Designing a nanobody against a DUF3347 protein

How does a binder grip a surface made mostly of loops, where greasy methionine and proline side chains lie among charged groups and exposed backbone? That is the problem posed by this site on a DUF3347 domain-containing protein from Sphingobacteriaceae. All structures and binding effects here are model predictions, not experimental findings.

Target: MKYLTVLSAISISLALLTACNQTSNNTANVKDSVSSDSTKVNLVTMKDDQINSTYKSYTDLKNALVSANVKNAQKASLLLSETLTNIKGCGNTALIAKEISNSTDIKEQRKSFIPLSSDLIALMKNAEVEKGELYVQYCPMANSGKGAFWMASTKAINNPYYGEEMLNCGETKETITTTK

Starting nanobody: DVQLVESGGGSVQAGGSLRLSCAASGKLGSKYLMGWFRQAPGKEREGVAAGYSSTGSTYYADSVKGRFTVSLDNAENTVYLQMNSLKPEDTALYYCAAYDFSSSYYSPNGGFNYWGQGTQVTVSS

Here is the predicted structure of the unmutated complex.
């Protein structure tokens, strides 16, 4: 793990709303949660409205990939591309979302979701959480066994890379919460 | 402190069958994946098949679906790969791998925690 624990990151944090693909601080505050209640809705609100819209489109895309719904993934990823275009430093990430929106193959969509999801995790780690918790989740089998990440607002593991084939493949690696 | 021991590799004519097995000699937790990867000369390592201990769910690469069957024996921490209707393009070094969800160890490169040394499968036409 490349530790990027520099407190100077606060100065860089002022530019963070511009950087989808920057290296994030991987500070995991392990909390006590081993809850299996997958029906619990965890409302997450970021202070920045553009980030809230981005996360909503990301979540819609992730859920479409979980259900292997190519058309819903196209729609969600188009909106995600549009919101990312409005965030400085997220232009390359917006192009990835655009590629997903144009793809008719769930496997291509899921493959492109790997780097997209990593960029969005970095964006969300550098954003200011107002309410709720985000869970960074991981399946080691994804990406041809190299592993891949995604974010969720629930503790339930609903794997977007495999859907029903291996729905529960994963674990929470990190929890992003309020800093205060 | 988990070691994976593969067996069952070898040479076979196209259309033939082989059965690989891999046993973990250490203690895996209750939630783990075990499976098989392969690497042919000049190619990247790719996932072939895997089994998930908690649900019995299985994964197969598209190239092997219908021909290969993975199975887990959770009591023995052993994974098997039955390979039928073998083709020359199945020729590769086959690796057993395991990921223990209860382990705090995490490879900086990602992927599975534990790897075997590999067993050669050669399919001649």
């Amino acid at each position: 793990m490349k530790y990027l624990t520099v407190l100077s990151a606060i100065s860089i944090s002022l530019a963070l709303l511009t950087a989808c693909n920057q290296t994030s601080n991987n500070t995991a505050n392990v909390k006590d949660s081993v809850s299996s209640d997958s029906t619990k809705v965890n409302l997450v609100t970021m202070k920045d409205d553009q980030i809230n819209s981005t996360y909503k489109s990301y979540t819609d895309l992730k859920n479409a990939l979980v259900s292997a719904n190519v058309k819903n993934a196209q729609k969600a990823s188009l909106l995600l591309s549009e919101t990312l275009t409005n965030i400085k430093g997220c232009g390359n990430t917006a192009l990835i979302a655009k590629e997903i929106s144009n793809s008719t193959d769930i496997k291509e969509q899921r493959k492109s979701f790997i780097p997209l999801s990593s960029d969005l995790i970095a964006l969300m780690k550098n954003a200011e959480v107002e309410k709720g918790e985000l869970y960074v989740q991981y399946c080691p089998m994804a990406n041809s066994g190299k592993g891949a990440f995604w974010m969720a607002s629930t503790k339930a593991i609903n794997n977007p890379y495999y859907g029903e084939e291996m729905l529960n493949c994963g674990e929470t690696k990190e929890t992003i919460t309020t800093t205060k | 402190d988990v070691q994976l021991v593969e067996s069952g590799g070898g040479s076979v004519q196209a259309g033939g069958s082989l059965r690989l097995s891999c046993a973990a000699s250490g203690k895996l937790g209750s939630k783990y994946l075990m499976g098989w990867f392969r690497q042919a000369p000049g190619k990247e390592r790719e996932g072939v098949a895997a089994g998930y201990s908690s649900t019995g769910s299985t994964y197969y690469a598209d190239s092997v679906k219908g021909r290969f069957t993975v199975s887990l024996d959770n009591a023995e921490n052993t994974v098997y790969l039955q390979m039928n209707s073998l083709k020359p393009e199945d020729t590769a070094l086959y690796y057993c791998a395991a990921y223990d969800f209860s382990s705090s160890y995490y490879s900086p490169n990602g992927g599975f925690n534990y790897w075997g040394q590999g067993t050669q499968v050669t399919v001649s036409s």

Numbering is sequential along each chain, not by an antibody scheme. Each design modifies the reference, the best so far, initially the starting nanobody.

1. Q: Leu33 in CDR1 touches target Pro140, and Tyr59 in CDR2 touches target Met141, Tyr162 and Met166. True or false: Leu33Met+Tyr59Arg weakens predicted binding? A: True, it is predicted to weaken. Met33 shifts to target Met141, Met166 and Cys169, while Arg59 trades Met141 for a salt bridge to target Glu165. The gains may not repay the lost packing, including binder Tyr52's against target Asn168.

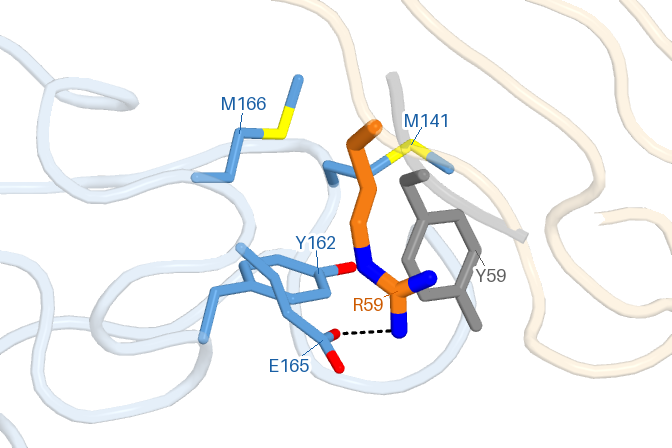
Tyr59Arg, with the old side chain gray, the new one orange, and target Met141, Tyr162, Glu165 and Met166 blue. The close-ups each come from a single predicted structure, whose polar contacts are dashed; the description keeps to bonds found in a majority of the models.

2. Q: In CDR3, Phe101 rests on target Pro140, Gly170 and Glu171, and Phe112 on target Pro140 and Met141. Would you expect Phe101Ile+Phe112Asp to destabilise the complex? A: Yes, the predicted loss is large, and no reliable bound structure emerges. Placing a charge against nonpolar groups is a plausible cause, but either change could be responsible.

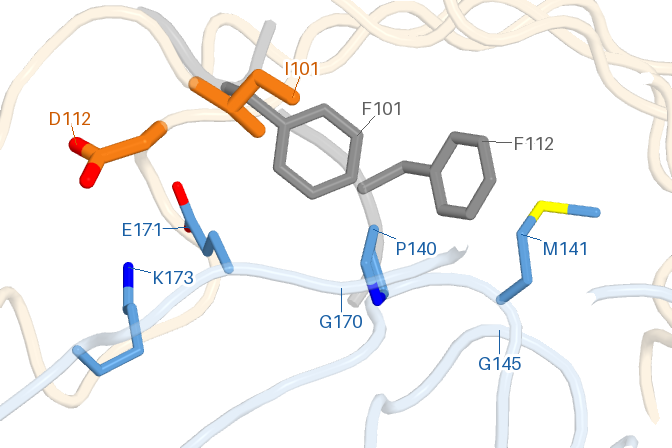
Phe101Ile+Phe112Asp beside target Pro140, Met141, Gly170 and Glu171.

3. Q: Tyr52 in CDR2 lies against target Asn168. Is it correct that Tyr52Ser outperforms the reference? A: Incorrect; predicted binding is far worse, and the binder's placement is uncertain. Serine is probably too short to replace the ring's packing.

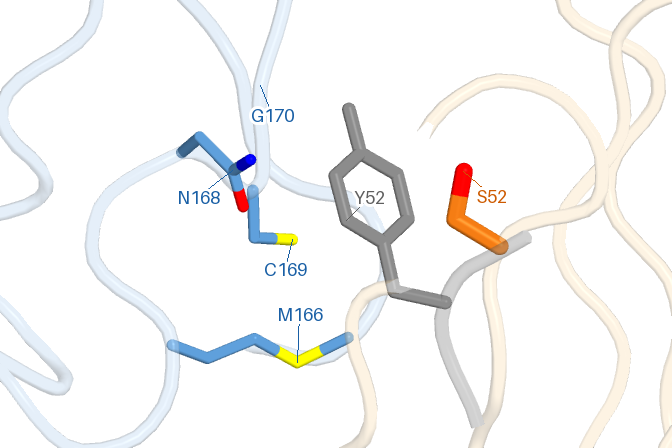
Tyr52Ser beside target Met166, Asn168 and Cys169.

4. Q: Ala50 in CDR2 touches target Met141, as does binder Tyr59. True or false: Ala50Arg+Tyr59Ile makes a weaker binder? A: True, it is modelled as far weaker, with no dependable pose. Arginine may not fit alanine's small, nonpolar space, though its effect is not isolated.

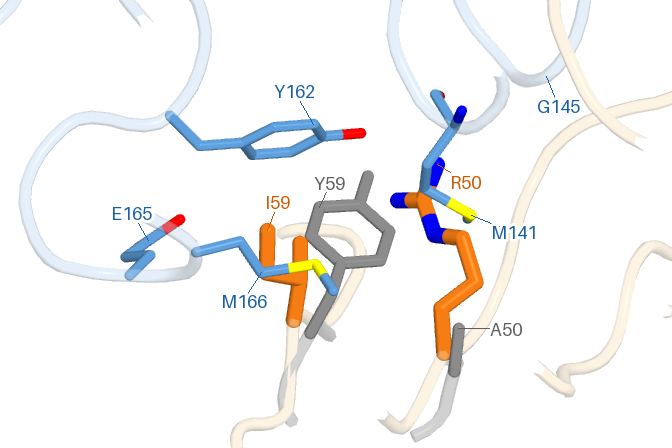
Ala50Arg+Tyr59Ile near target Met141, Tyr162 and Met166.

5. Q: Ser57 in CDR2 has no lasting contact, while the backbone of Gly111 in CDR3 hydrogen-bonds to target Tyr138 and Lys146. Would you expect Ser57Asp+Gly111Tyr to destabilise the complex? A: Yes, severe destabilisation is predicted, leaving the contacts uncertain. A bulky ring could disturb that close backbone approach, and the aspartate may also contribute.

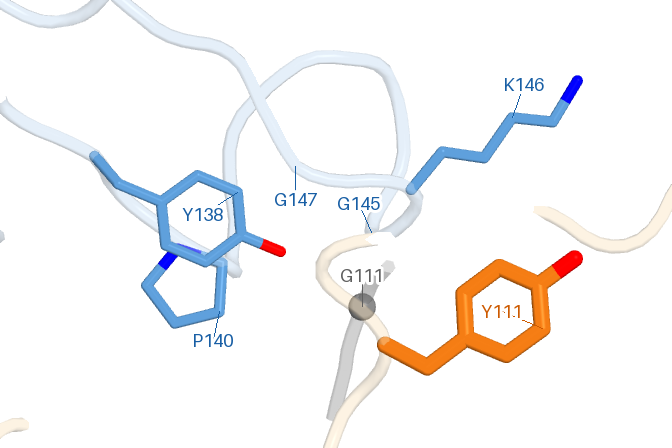
Gly111Tyr near target Tyr138, Gly145 and Lys146.

6. Q: Thr58 in CDR2 grazes target Glu165 and Met166, and its neighbour Tyr59 covers target Met141, Tyr162 and Met166. Is it correct that Thr58Val+Tyr59Leu outperforms the reference? A: Incorrect; predicted binding is on par, so the reference stays. Val58 brushes Met166, and Leu59 meets Tyr162, Glu165 and Met166. Leucine seems to supply enough nonpolar surface, at least alongside valine.

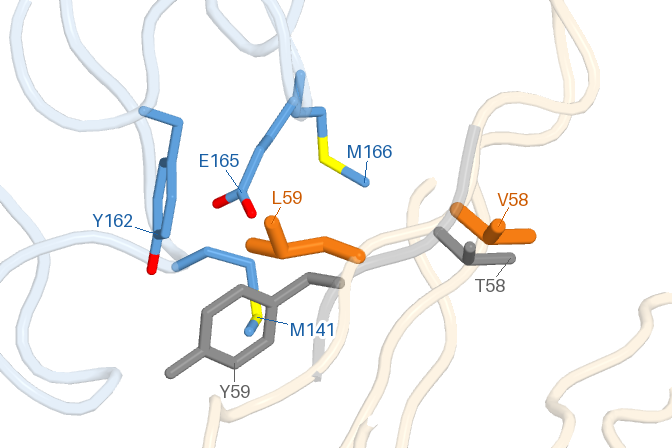
Thr58Val+Tyr59Leu beside target Met141, Tyr162, Glu165 and Met166.

7. Q: Binder Phe101 and Phe112 both press against target Pro140. True or false: Phe101Tyr+Phe112Ala weakens binding? A: True, predicted binding falls sharply, and the binder cannot be placed reliably. Alanine probably leaves a gap over target Pro140 and Met141, although the added hydroxyl at 101 could also matter.

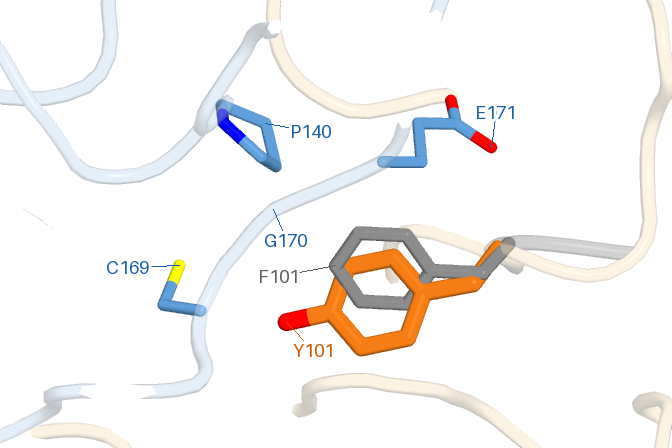
Phe101Tyr near target Pro140, Gly170 and Glu171.

8. Q: Binder Leu33 sits against target Pro140. Would you expect Leu33Tyr to destabilise the complex? A: Yes, it is predicted to be less stable. Tyr33 still touches Pro140, but binder Tyr52, Asp62 and Tyr99 lose interactions with target Asn168, Lys107 and Glu171, respectively. The larger ring may nudge the interface out of alignment.

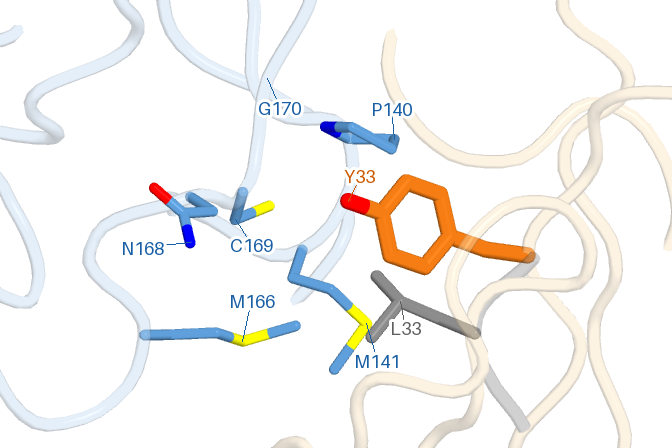
Leu33Tyr beside target Pro140, Met141 and Asn168.

9. Q: Thr55 in CDR2 brushes target Asn168, and Tyr106 in CDR3 lies on target Tyr138 and Lys173. Is it correct that Thr55Asp+Tyr106Arg outperforms the reference? A: Correct; predicted binding improves, and this becomes the reference. Asp55 hydrogen-bonds to Asn168, whose amide suits a carboxylate. Arg106 gives up the ring's packing and sits near the likewise positive Lys173. The hydrogen bond may outweigh that repulsion, but the two contributions cannot be separated.

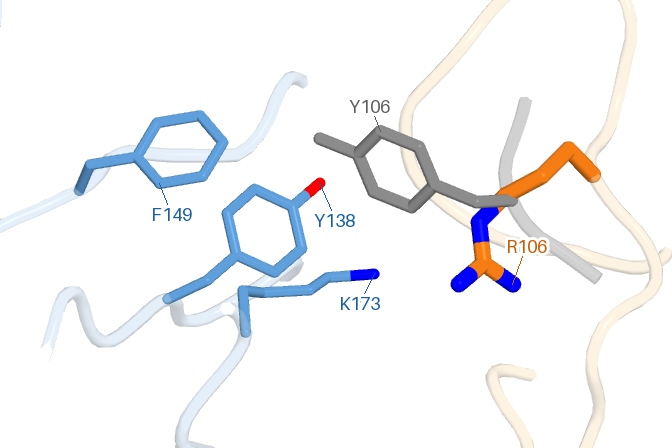
Tyr106Arg near target Tyr138, Phe149 and Lys173.

10. Q: Ser54 in CDR2 makes no consistent target contact. True or false: Ser54Asp weakens binding? A: False, modelled binding strengthens, and the change joins the reference. Asp54 only grazes target Asn168, too little to explain the gain.

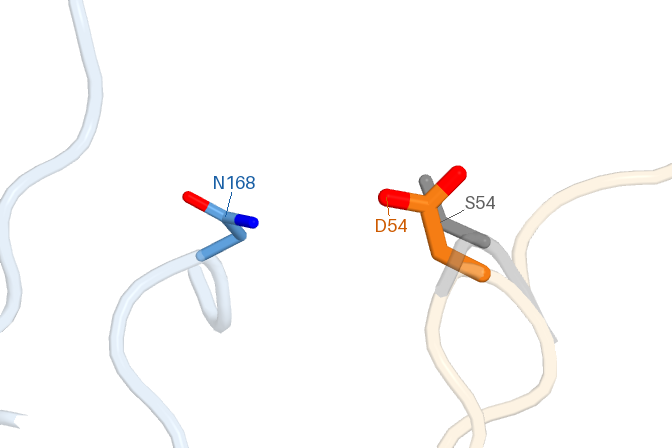
Ser54Asp beside target Asn168.

11. Q: Binder Leu33 now touches target Pro140 and Met166, and binder Tyr59 touches target Met141 and Tyr162. Would you expect Leu33Phe+Tyr59Ser to destabilise the complex? A: Yes, computed stability drops greatly. Phe33 adds contacts with target Met141 and Cys169, and Ser59 meets Tyr162 and Met166, but binder Tyr52 loses Cys169 and a hydrogen bond to target Asn168's backbone. Crowding at 33, reduced bulk at 59, or both may be responsible.

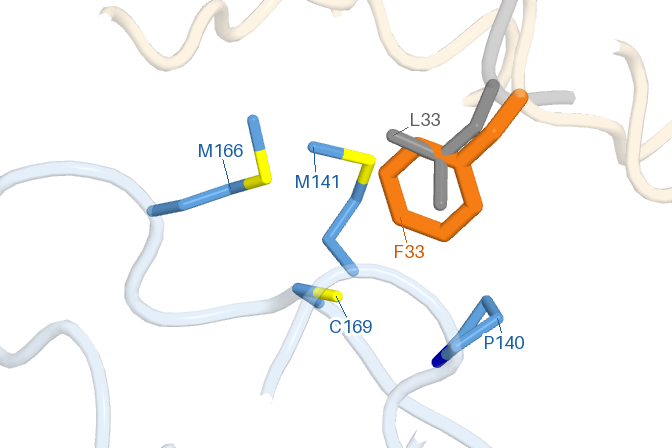
Leu33Phe beside target Pro140, Met141, Met166 and Cys169.

12. Q: Binder Ser57 now rests against target Met166. Is it correct that Ser57Tyr outperforms the reference? A: Incorrect; it is predicted to fall far short. Tyr57 merely skims target Glu164, Glu165 and Met166. Despite new framework contacts with target Ser144, binder Leu33 and Phe101 leave target Pro140, suggesting that the ring displaces the nanobody.

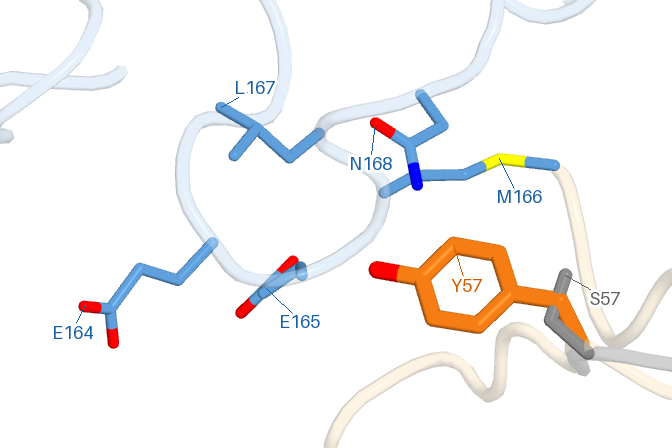
Ser57Tyr near target Glu164, Glu165 and Met166.

13. Q: True or false: Ser57Asp, at the same contact with target Met166, weakens binding? A: True, predicted binding is much weaker. Asp57 loses Met166 and only brushes target Asn168, although binder Lys65 regains a salt bridge to target Glu165. A carboxylate probably suits the greasy methionine poorly.

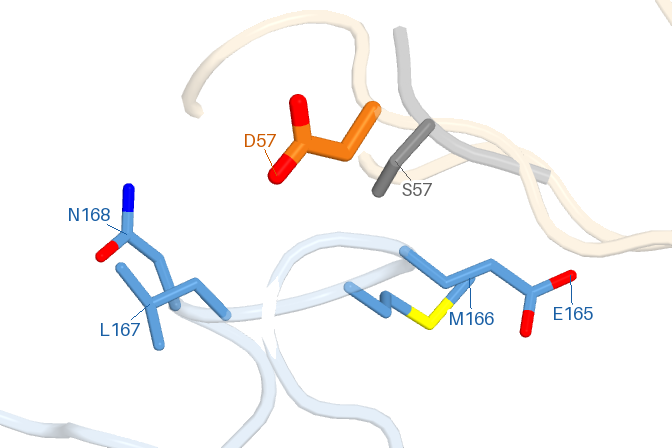
Ser57Asp near target Glu165, Met166 and Asn168.

14. Q: Would you expect Ser57Lys, replacing that serine beside target Met166 with a positive residue, to destabilise the complex? A: Yes, a large loss is predicted. Lys57 hydrogen-bonds to target Glu164's backbone but abandons Met166. Since a ring and both charges fare badly, small size may be what matters.

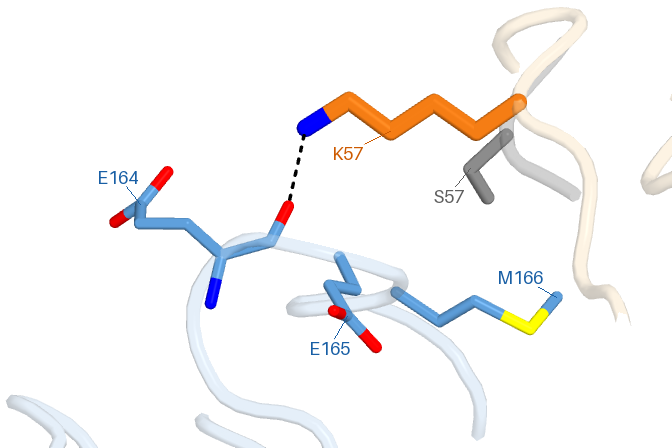
Ser57Lys near target Glu164, Glu165 and Met166.

15. Q: Binder Phe112 covers target Pro140 and Met141. Is it correct that Phe112Met outperforms the reference? A: Correct; it is predicted to bind better and becomes the reference. Met112 keeps both contacts and adds packing and a backbone hydrogen bond with target Gly145. Framework Phe37 and Arg45 engage target Ser144, while binder Tyr52 and Ser57 shed contacts. A flexible nonpolar chain may let this target loop settle closer.

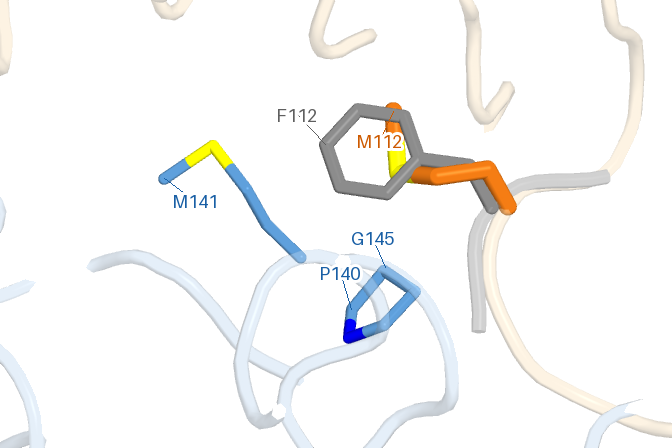
Phe112Met beside target Pro140, Met141 and Gly145.

16. Q: Binder Gly111 bonds through its backbone to target Tyr138 and Lys146. True or false: Gly111Lys weakens binding? A: True, modelled binding is far weaker. Lys111 keeps the Tyr138 bond but lies against Lys146 without the backbone bond, and framework Trp115 loses target Gly145. Added bulk and like charge probably hinder the close approach.

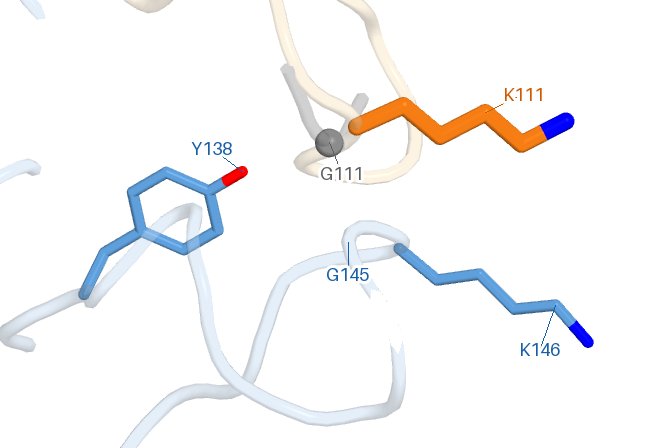
Gly111Lys near target Tyr138, Gly145 and Lys146.

The best design overall is Ser54Asp+Thr55Asp+Tyr106Arg+Phe112Met, predicted to bind far better than the starting nanobody, with a confidently modelled interface.

Final sequence: DVQLVESGGGSVQAGGSLRLSCAASGKLGSKYLMGWFRQAPGKEREGVAAGYSDDGSTYYADSVKGRFTVSLDNAENTVYLQMNSLKPEDTALYYCAAYDFSSSYRSPNGGMNYWGQGTQVTVSS

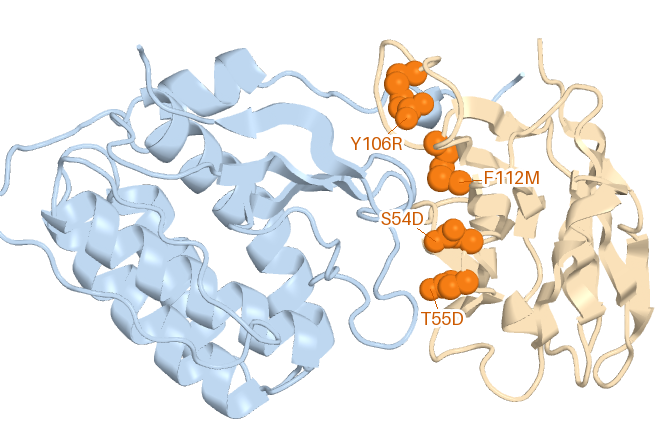
The final complex, with the target pale blue, the binder pale orange and the changed side chains as orange spheres.

What does this target want? The predictions favor nonpolar cover for target Pro140 and Met141: leucine at binder position 33, small alanine at 50, rings at 99 and 101, and flexible methionine at 112. Binder Tyr52 and a sizeable hydrophobic residue at 59 extend that cover to target Met166.

Around this core, they favor binder aspartates at 54 and 55 near target Asn168, and glycine at 111 for backbone bonding. Binder Asp62, Lys65 and Arg106 form salt bridges with target Lys107, Glu165 and Glu171, respectively. The predictions discourage rings at 33, shrinking 52, and enlarging 57 or 111. On the less certain evidence of paired changes, they also discourage arginine at 50 and tiny or charged residues at 112.